The target is the plasmid stabilization protein from Nitrospirota.

Target sequence: MLKLKLEKSFVRKISKIIKHSSAIEDKLSKTFNLLQQDPFNPLLKTHPLAGFLKGLYSCSLTHNIRIVFKLNNDIVHLVNIGTHDEVYKKIL

Starting nanobody, numbered sequentially along the chain: QLQLVESGGGLVQAGGSLRLSCTASGSAPFMGWFRQGPGKEREFVAYINTNDGSTYYADSVKGRFTISRDNAKNTLYLQMNSLKSEDTAVYYCAAAKVSPDLWRVWGKGTRVTVSS

Modelled complex:
């Protein structure tokens, strides 16, 4: 299985995304497991990003929440999480 | 269901050392220690990110306590050195599935008493 590295920026955003929803928390835990098994599992709906986000990938948590990650060797780096508009903004 | 069982608590003299253990029935991305002193709220002590091995400590224990994990045994440790009376508490092992802000799994605790 691949290792996950949750970047500080990602961890900081998890609390806002989950709030009090146990359903979203459970989906996130299952999504972590899928990413460790195969980041390109069809259930994740993973696709590469372009432009200034080239080299990153996006996968689905819910129909409106996405996870942005980078693959290096056997490590999945979780970089960002949020809505479509939030995750495609420049990180500055 | 992930289950956590603490052990290693007891009576120890001030300045002494004690090692707590937490046996887990599985793994979680974040594992940590909390404590609750007499008449106090439960407070954070330390946690480890099991994916990258990074560790984090409360200021009150930094330099005296060390958190570590034995992956083969699914066992979390807390090495407590230079113990003070204010370290007297029930120590809880905890696990978080997605964030170190959301601790959902708790052990029953192990009591540490530091005598002067």
């Amino acid at each position: 299985m691949l290792k996950l590295k949750l970047e500080k920026s990602f961890v900081r955003k998890i609390s806002k995304i989950i709030k009090h929803s146990s359903a979203i928390e459970d989906k996130l835990s299952k999504t972590f497991n899928l990413l460790q098994q195969d980041p390109f599992n069809p259930l994740l709906k993973t696709h590469p990003l372009a432009g200034f986000l080239k080299g990153l990938y996006s996968c689905s948590l819910t129909h409106n929440i996405r996870i942005v990650f980078k693959l290096n060797n056997d490590i999945v780096h979780l970089v960002n999480i949020g809505t479509h508009d939030e995750v495609y903004k420049k990180i500055l | 269901q992930l289950q956590l069982v603490e052990s290693g608590g007891g009576l120890v003299q001030a300045g002494g050392s004690l090692r707590l253990s937490c046996t887990a029935s599985g793994s979680a991305p974040f594992m940590g220690w909390f404590r609750q002193g007499p008449g106090k709220e439960r407070e954070f002590v330390a946690y480890i990110n099991t994916n990258d091995g990074s560790t984090y400590y409360a200021d009150s224990v930094k330099g005296r306590f060390t958190i570590s994990r034995d992956n083969a045994k699914n066992t979390l440790y807390l090495q407590m050195n230079s113990l003070k009376s204010e370290d007297t508490a029930v120590y809880y092992c905890a696990a978080a599935k997605v964030s170190p802000d959301l601790w959902r799994v708790w052990g029953k605790g192990t009591r540490v008493t530091v005598s002067s």

All structures and outcomes here are computed, so each verdict reflects a predicted interface and not a measured affinity.

## Trial 1: R104V

R104V, in the nanobody's CDR3 loop, gives a poorer predicted binder than the starting design. A long, positively charged side chain becomes a short hydrophobic one. Neither version can be placed reliably on the target, so contacts cannot explain the difference. The starting design remains the current lead.

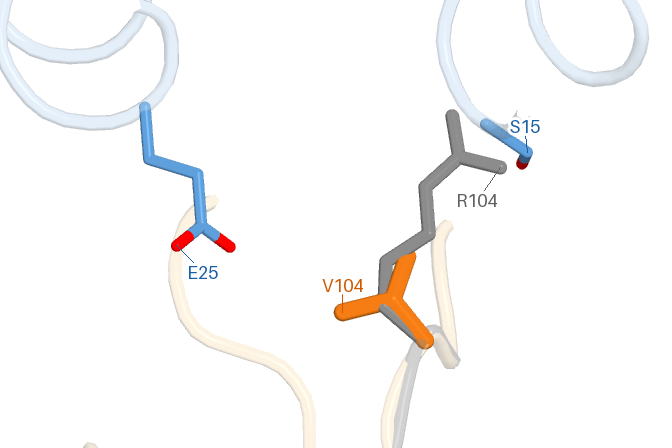
R104V near target S15 and E25, with the old binder overlaid on the new pose, the old side chain in gray, the new one in orange and target residues in blue. In every panel, a dashed line is a polar contact in that particular model; the discussion ignores those that don't recur across predictions.

## Trial 2: D52L

With D52L in CDR2, computed binding goes up. The nanobody now takes a well-defined position, with its L52 resting against target K3, K5 and I75, all on strands. Lysines might seem natural partners for aspartate, but their charges sit at the ends of long hydrocarbon stems. Together with I75, those stems probably make a good surface for leucine. This variant becomes the current lead.

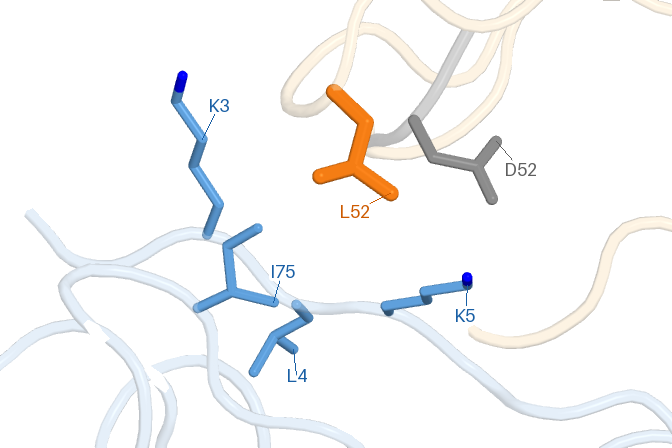
D52L beside target K3, L4, K5 and I75.

## Trial 3: R104N

The CDR3 change R104N is predicted to be very damaging. In the current lead, R104 forms a salt bridge with E25 on a target helix. Asparagine has neither the charge nor the reach to do the same, which may be why the variant has no dependable placement. Arginine stays.

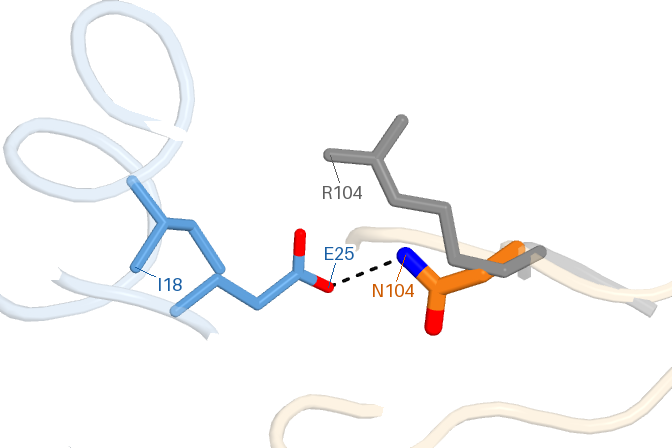
R104N with target I18 and E25.

## Trial 4: L102E

A nanobody carrying L102E, also in CDR3, is expected to be a much weaker binder. Its original leucine lies against I18 on a target helix, whereas with glutamate the arrangement of the complex is uncertain. Pressing a carboxylate against a hydrophobic side chain would strip away water with little in return, a likely source of the penalty. The change is dropped.

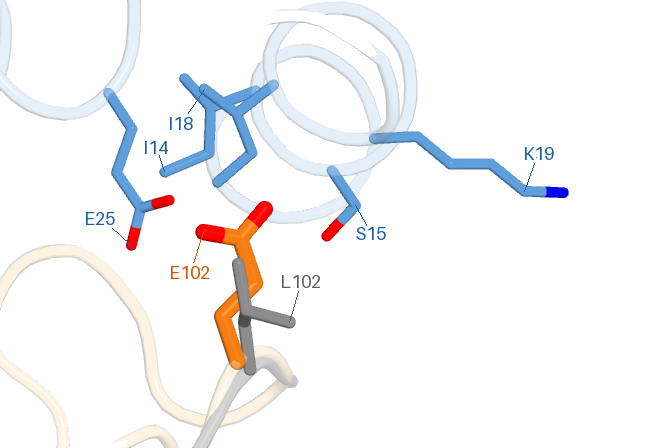
L102E overlaid on the earlier design's pose, with target I14, S15, I18, K19 and E25.

## Trial 5: L102V

Computed binding goes up sharply with L102V. Valine keeps the contact with target I18 and adds one with S15, about a helical turn away. Nearby, the binder's R104 gains a hydrogen bond to the backbone of target I18. Valine branches closer to the main chain than leucine does, and that shape may help CDR3 settle against the helix. The current lead now carries D52L and L102V.

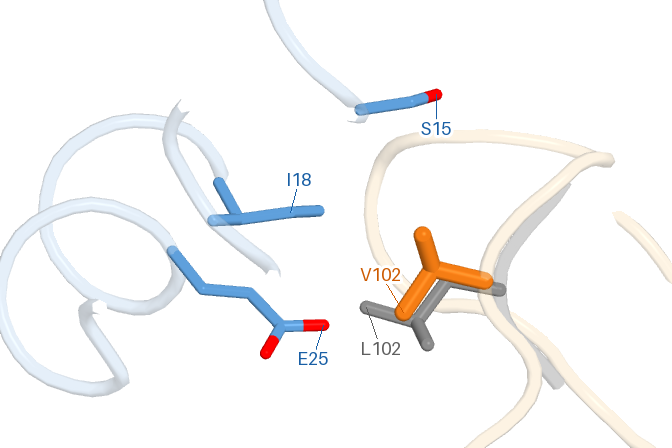
L102V next to target S15, I18 and E25.

## Trial 6: N51Q

Lengthening a CDR2 side chain by one carbon, N51Q is predicted to be tolerated, with no clear gain or loss. The binder's N51 only grazes target K3 and Q36, while glutamine forms hydrogen bonds with Q36 and the backbone of target L4. These may do little more than repay the cost of ordering a flexible side chain and drawing it out of water. The current lead keeps N51.

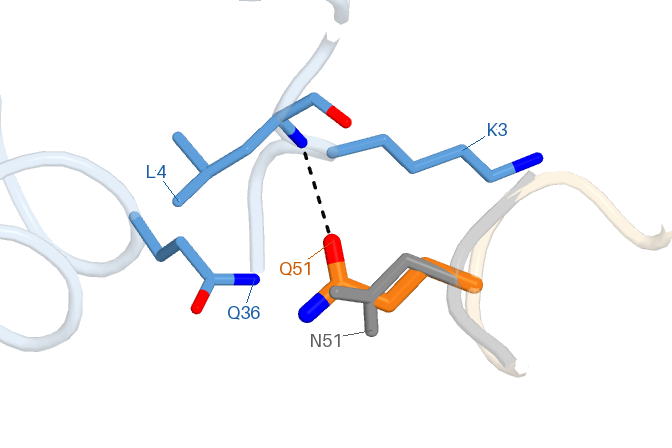
N51Q among target K3, L4 and Q36.

## Trial 7: L52S

L52S in CDR2 makes a far poorer predicted binder. Leucine leans on target K3 and K5, but serine finds no lasting contact with the target. Both serine and the original aspartate trail leucine, suggesting that this spot needs a sizeable nonpolar surface to cover the lysine stems. Leucine is retained.

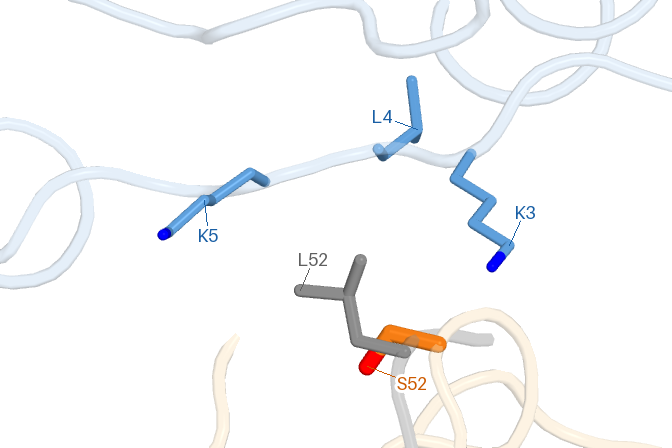
L52S alongside target K3, L4 and K5.

## Trial 8: N49W

When N49W puts a large aromatic ring into CDR2, computed binding goes down. Asparagine just brushes target L4, whereas tryptophan lies against K5 and L6 on the same strand. The added contact does not account for the decline, though the ring might disturb the way the rest of the loop sits. The current lead is unchanged.

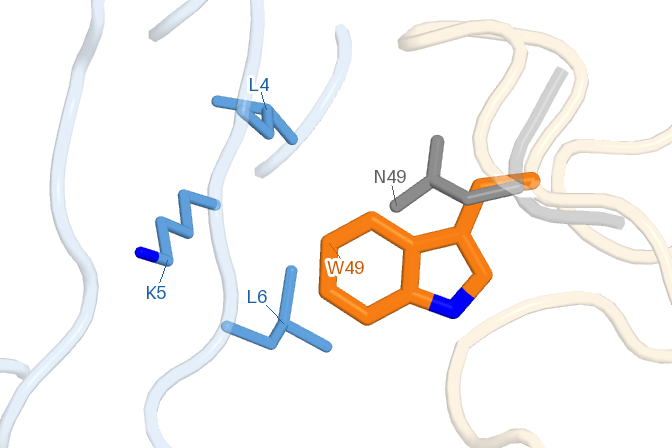
N49W with target L4, K5 and L6.

## Trial 9: S99Y

S99Y, in the middle of CDR3, is predicted to be severely damaging. Serine does two jobs on a target helix, nestling against I14 and hydrogen bonding to S15. With tyrosine, no reliable complex emerges. It still offers a hydroxyl, but at the far end of a ring that probably cannot fit so close to the helix. The variant is set aside.

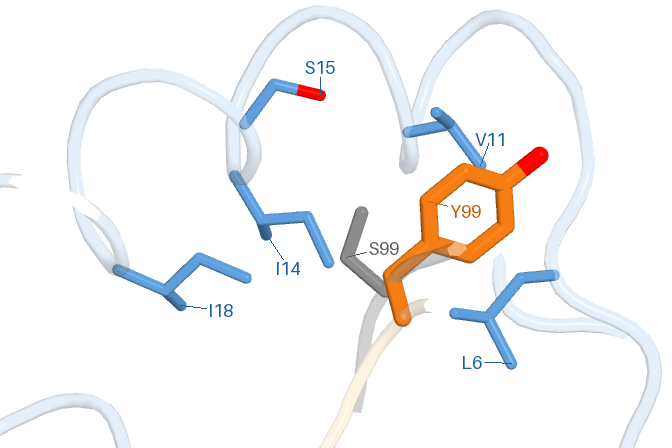
S99Y with target L6, V11, I14, S15 and I18.

## Trial 10: S99N

At the same position, S99N is expected to give a far weaker binder. Serine's defined contacts with target I14 and S15 again give way to an uncertain placement. Asparagine is polar and only modestly larger, so the site appears sensitive to both size and hydrogen bond geometry. The current lead holds on to S99.

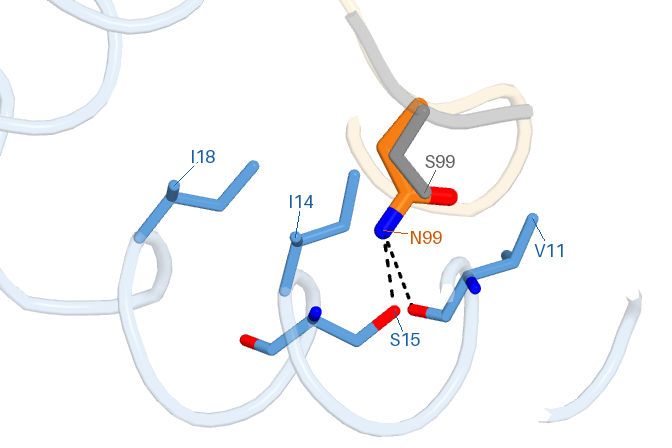
S99N near target V11, I14, S15 and I18.

## Trial 11: P100E

One step further along CDR3, P100E sends computed binding steeply down. Proline sits against V11 on the target helix, and the glutamate variant cannot be positioned with confidence. The change removes a ring that restrains the backbone and also brings charge to a hydrophobic contact. Either could matter, and this trial cannot separate them. Proline stays.

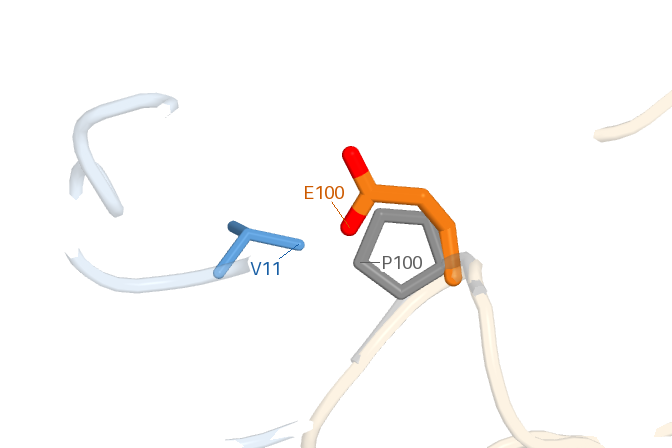
P100E beside target V11.

## Trial 12: V98W

The CDR3 variant V98W is a much poorer predicted binder. Valine tucks in among target I14, L28, S29 and F32, a largely hydrophobic cluster of helical residues. Tryptophan leaves the nanobody without a convincing position. It is hydrophobic too, so the likely problem is its bulk in a space that suits valine. The change is not kept.

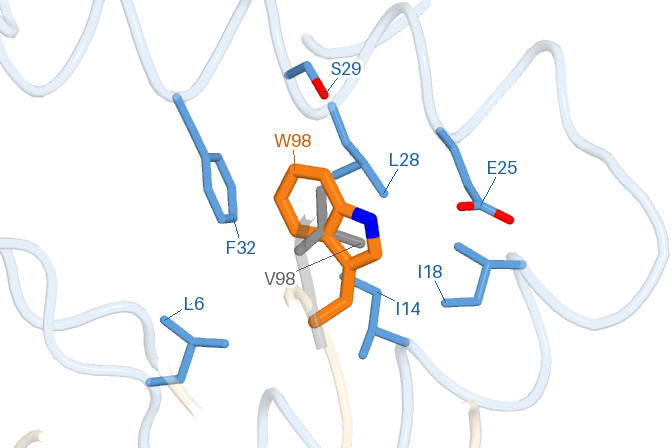
V98W amid target L6, I14, I18, E25, L28, S29 and F32.

## Trial 13: N51D

Back in CDR2, N51D leaves computed binding about level. Where asparagine only skims target K3 and Q36, aspartate rests against K3 and accepts a hydrogen bond from Q36. A negative charge near lysine looks attractive, but no salt bridge appears, and the cost of partly burying that charge may offset the closer contact. The current lead stays as it is.

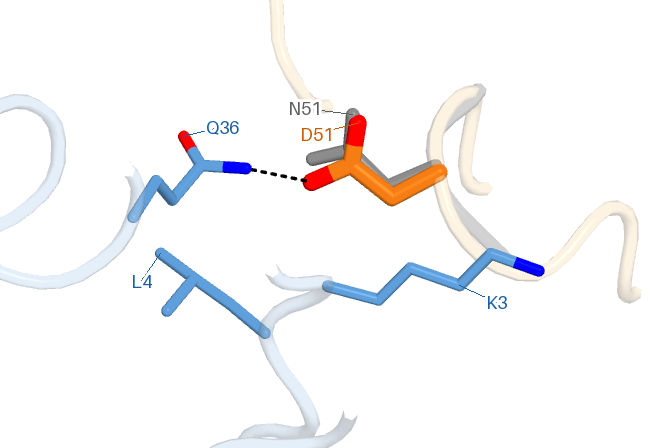
N51D with target K3, L4 and Q36.

## Trial 14: N51S

N51S is predicted to be highly advantageous. In place of asparagine's glancing contacts, serine both presses against target K3 and hydrogen bonds to the backbone of target L4. Glutamine and aspartate each made only one of these two contacts.

Other binder residues gain as well: N49 forms its own hydrogen bond to the target's L4 backbone, L52 picks up target I75, and V98 reaches target I18. A plausible reading is that the small serine lets CDR2 sit more snugly along the strand, improving the fit across the interface. N51S joins D52L and L102V in the current lead.

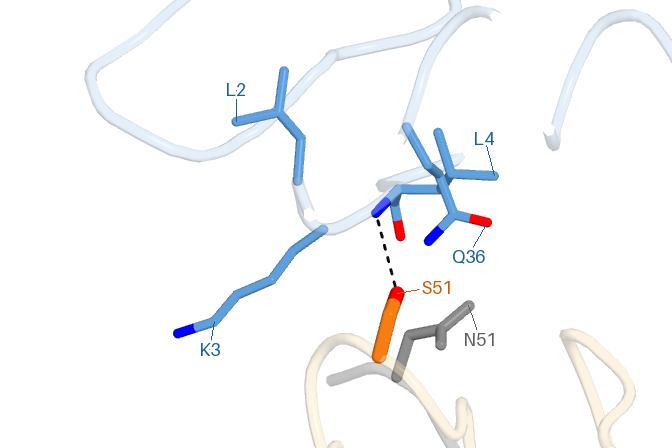
N51S next to target L2, K3, L4 and Q36.

## Trial 15: F30Y

F30Y adds a hydroxyl to a ring in CDR1, and computed binding goes down by a wide margin. Phenylalanine sits against L6 on the target strand, while tyrosine hardly meets it. In CDR2, N49 and S51 both lose their hydrogen bonds to the target's L4 backbone, and S51 also loses its contact with target K3. Accommodating the hydroxyl seems to shift the nanobody away from the strand. F30 is retained.

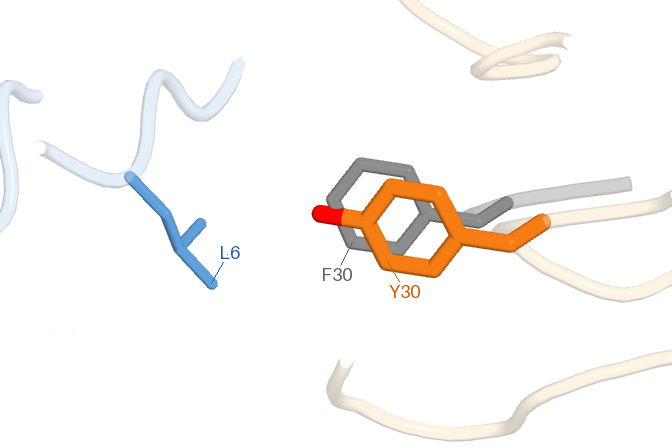
F30Y beside target L6.

## Trial 16: K97R

With K97R in CDR3, the nanobody is expected to bind about as well as the current lead. Like lysine, arginine lies along target E25 and forms a salt bridge with target D26. The binder's D101 also gains a contact with target V11, to no evident benefit. Either long, positive side chain appears to serve this acidic patch, and the current lead keeps lysine.

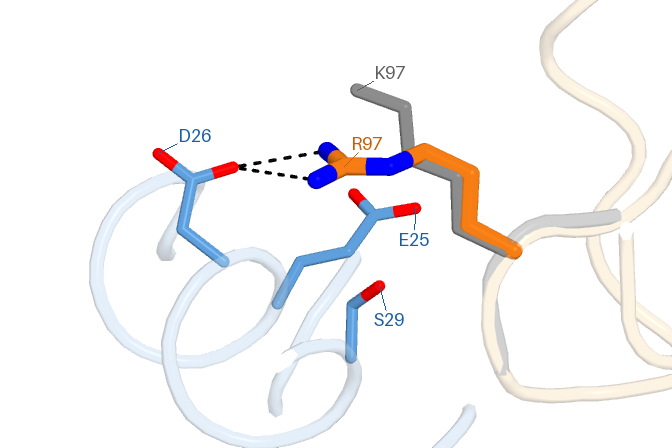
K97R near target E25, D26 and S29.

## Trial 17: V102I

The CDR3 change V102I is predicted to be tolerated, making little difference either way. Isoleucine touches target S15 and I18 just as valine does. Both branch at the first side-chain carbon, unlike leucine, which suggests that shape matters more here than a small difference in size. Valine is kept.

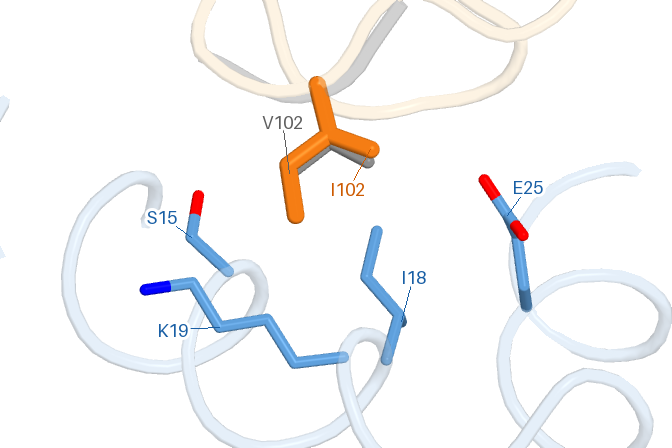
V102I with target S15, I18, K19 and E25.

## What this target wants from a binder

The best design overall comes from trial 14. It carries N51S, D52L and L102V, has a confidently modelled interface, and is a far better predicted binder than the starting nanobody.

Final sequence: QLQLVESGGGLVQAGGSLRLSCTASGSAPFMGWFRQGPGKEREFVAYINTSLGSTYYADSVKGRFTISRDNAKNTLYLQMNSLKSEDTAVYYCAAAKVSPDVWRVWGKGTRVTVSS

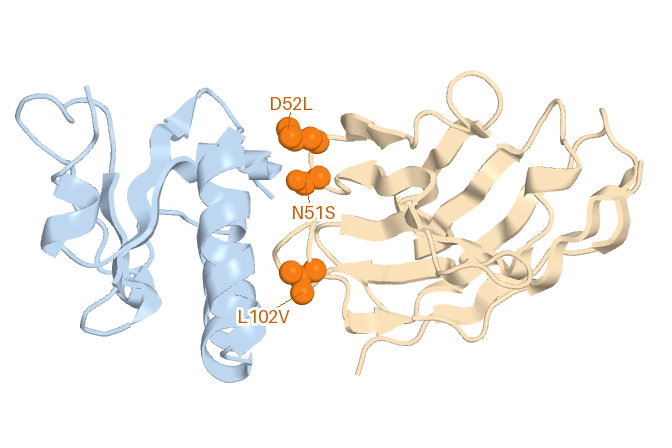
The whole final complex, with the target in pale blue, the binder in pale orange and the side chains that differ from the start as orange spheres.

Along the target strand from K3 to L6, the predictions favor compact polar residues flanked by nonpolar ones. The binder's N49 and S51 hydrogen bond to the backbone of target L4. Leucine at binder position 52 covers target K3, L4, K5 and I75, while phenylalanine at position 30 meets target L6.

On the helical surface, they favor a closely fitted CDR3. Valine at 98 occupies the patch formed by target I14, I18, L28, S29 and F32. Serine at 99 hydrogen bonds to target S15, proline at 100 rests on target V11, and valine or isoleucine at 102 covers target S15 and I18. Long, positive side chains bracket this stretch, with lysine or arginine at 97 pairing with target D26 and arginine at 104 pairing with target E25.

The predictions argue against extra bulk at binder positions 49, 98 and 99, tyrosine at 30, short polar residues at 52, glutamate at 100 or 102, and short, uncharged residues at 104. Extra contacts alone do not reliably raise computed binding. The largest predicted gains come from modest side chains that fit their own sites while other binder residues also make new contacts.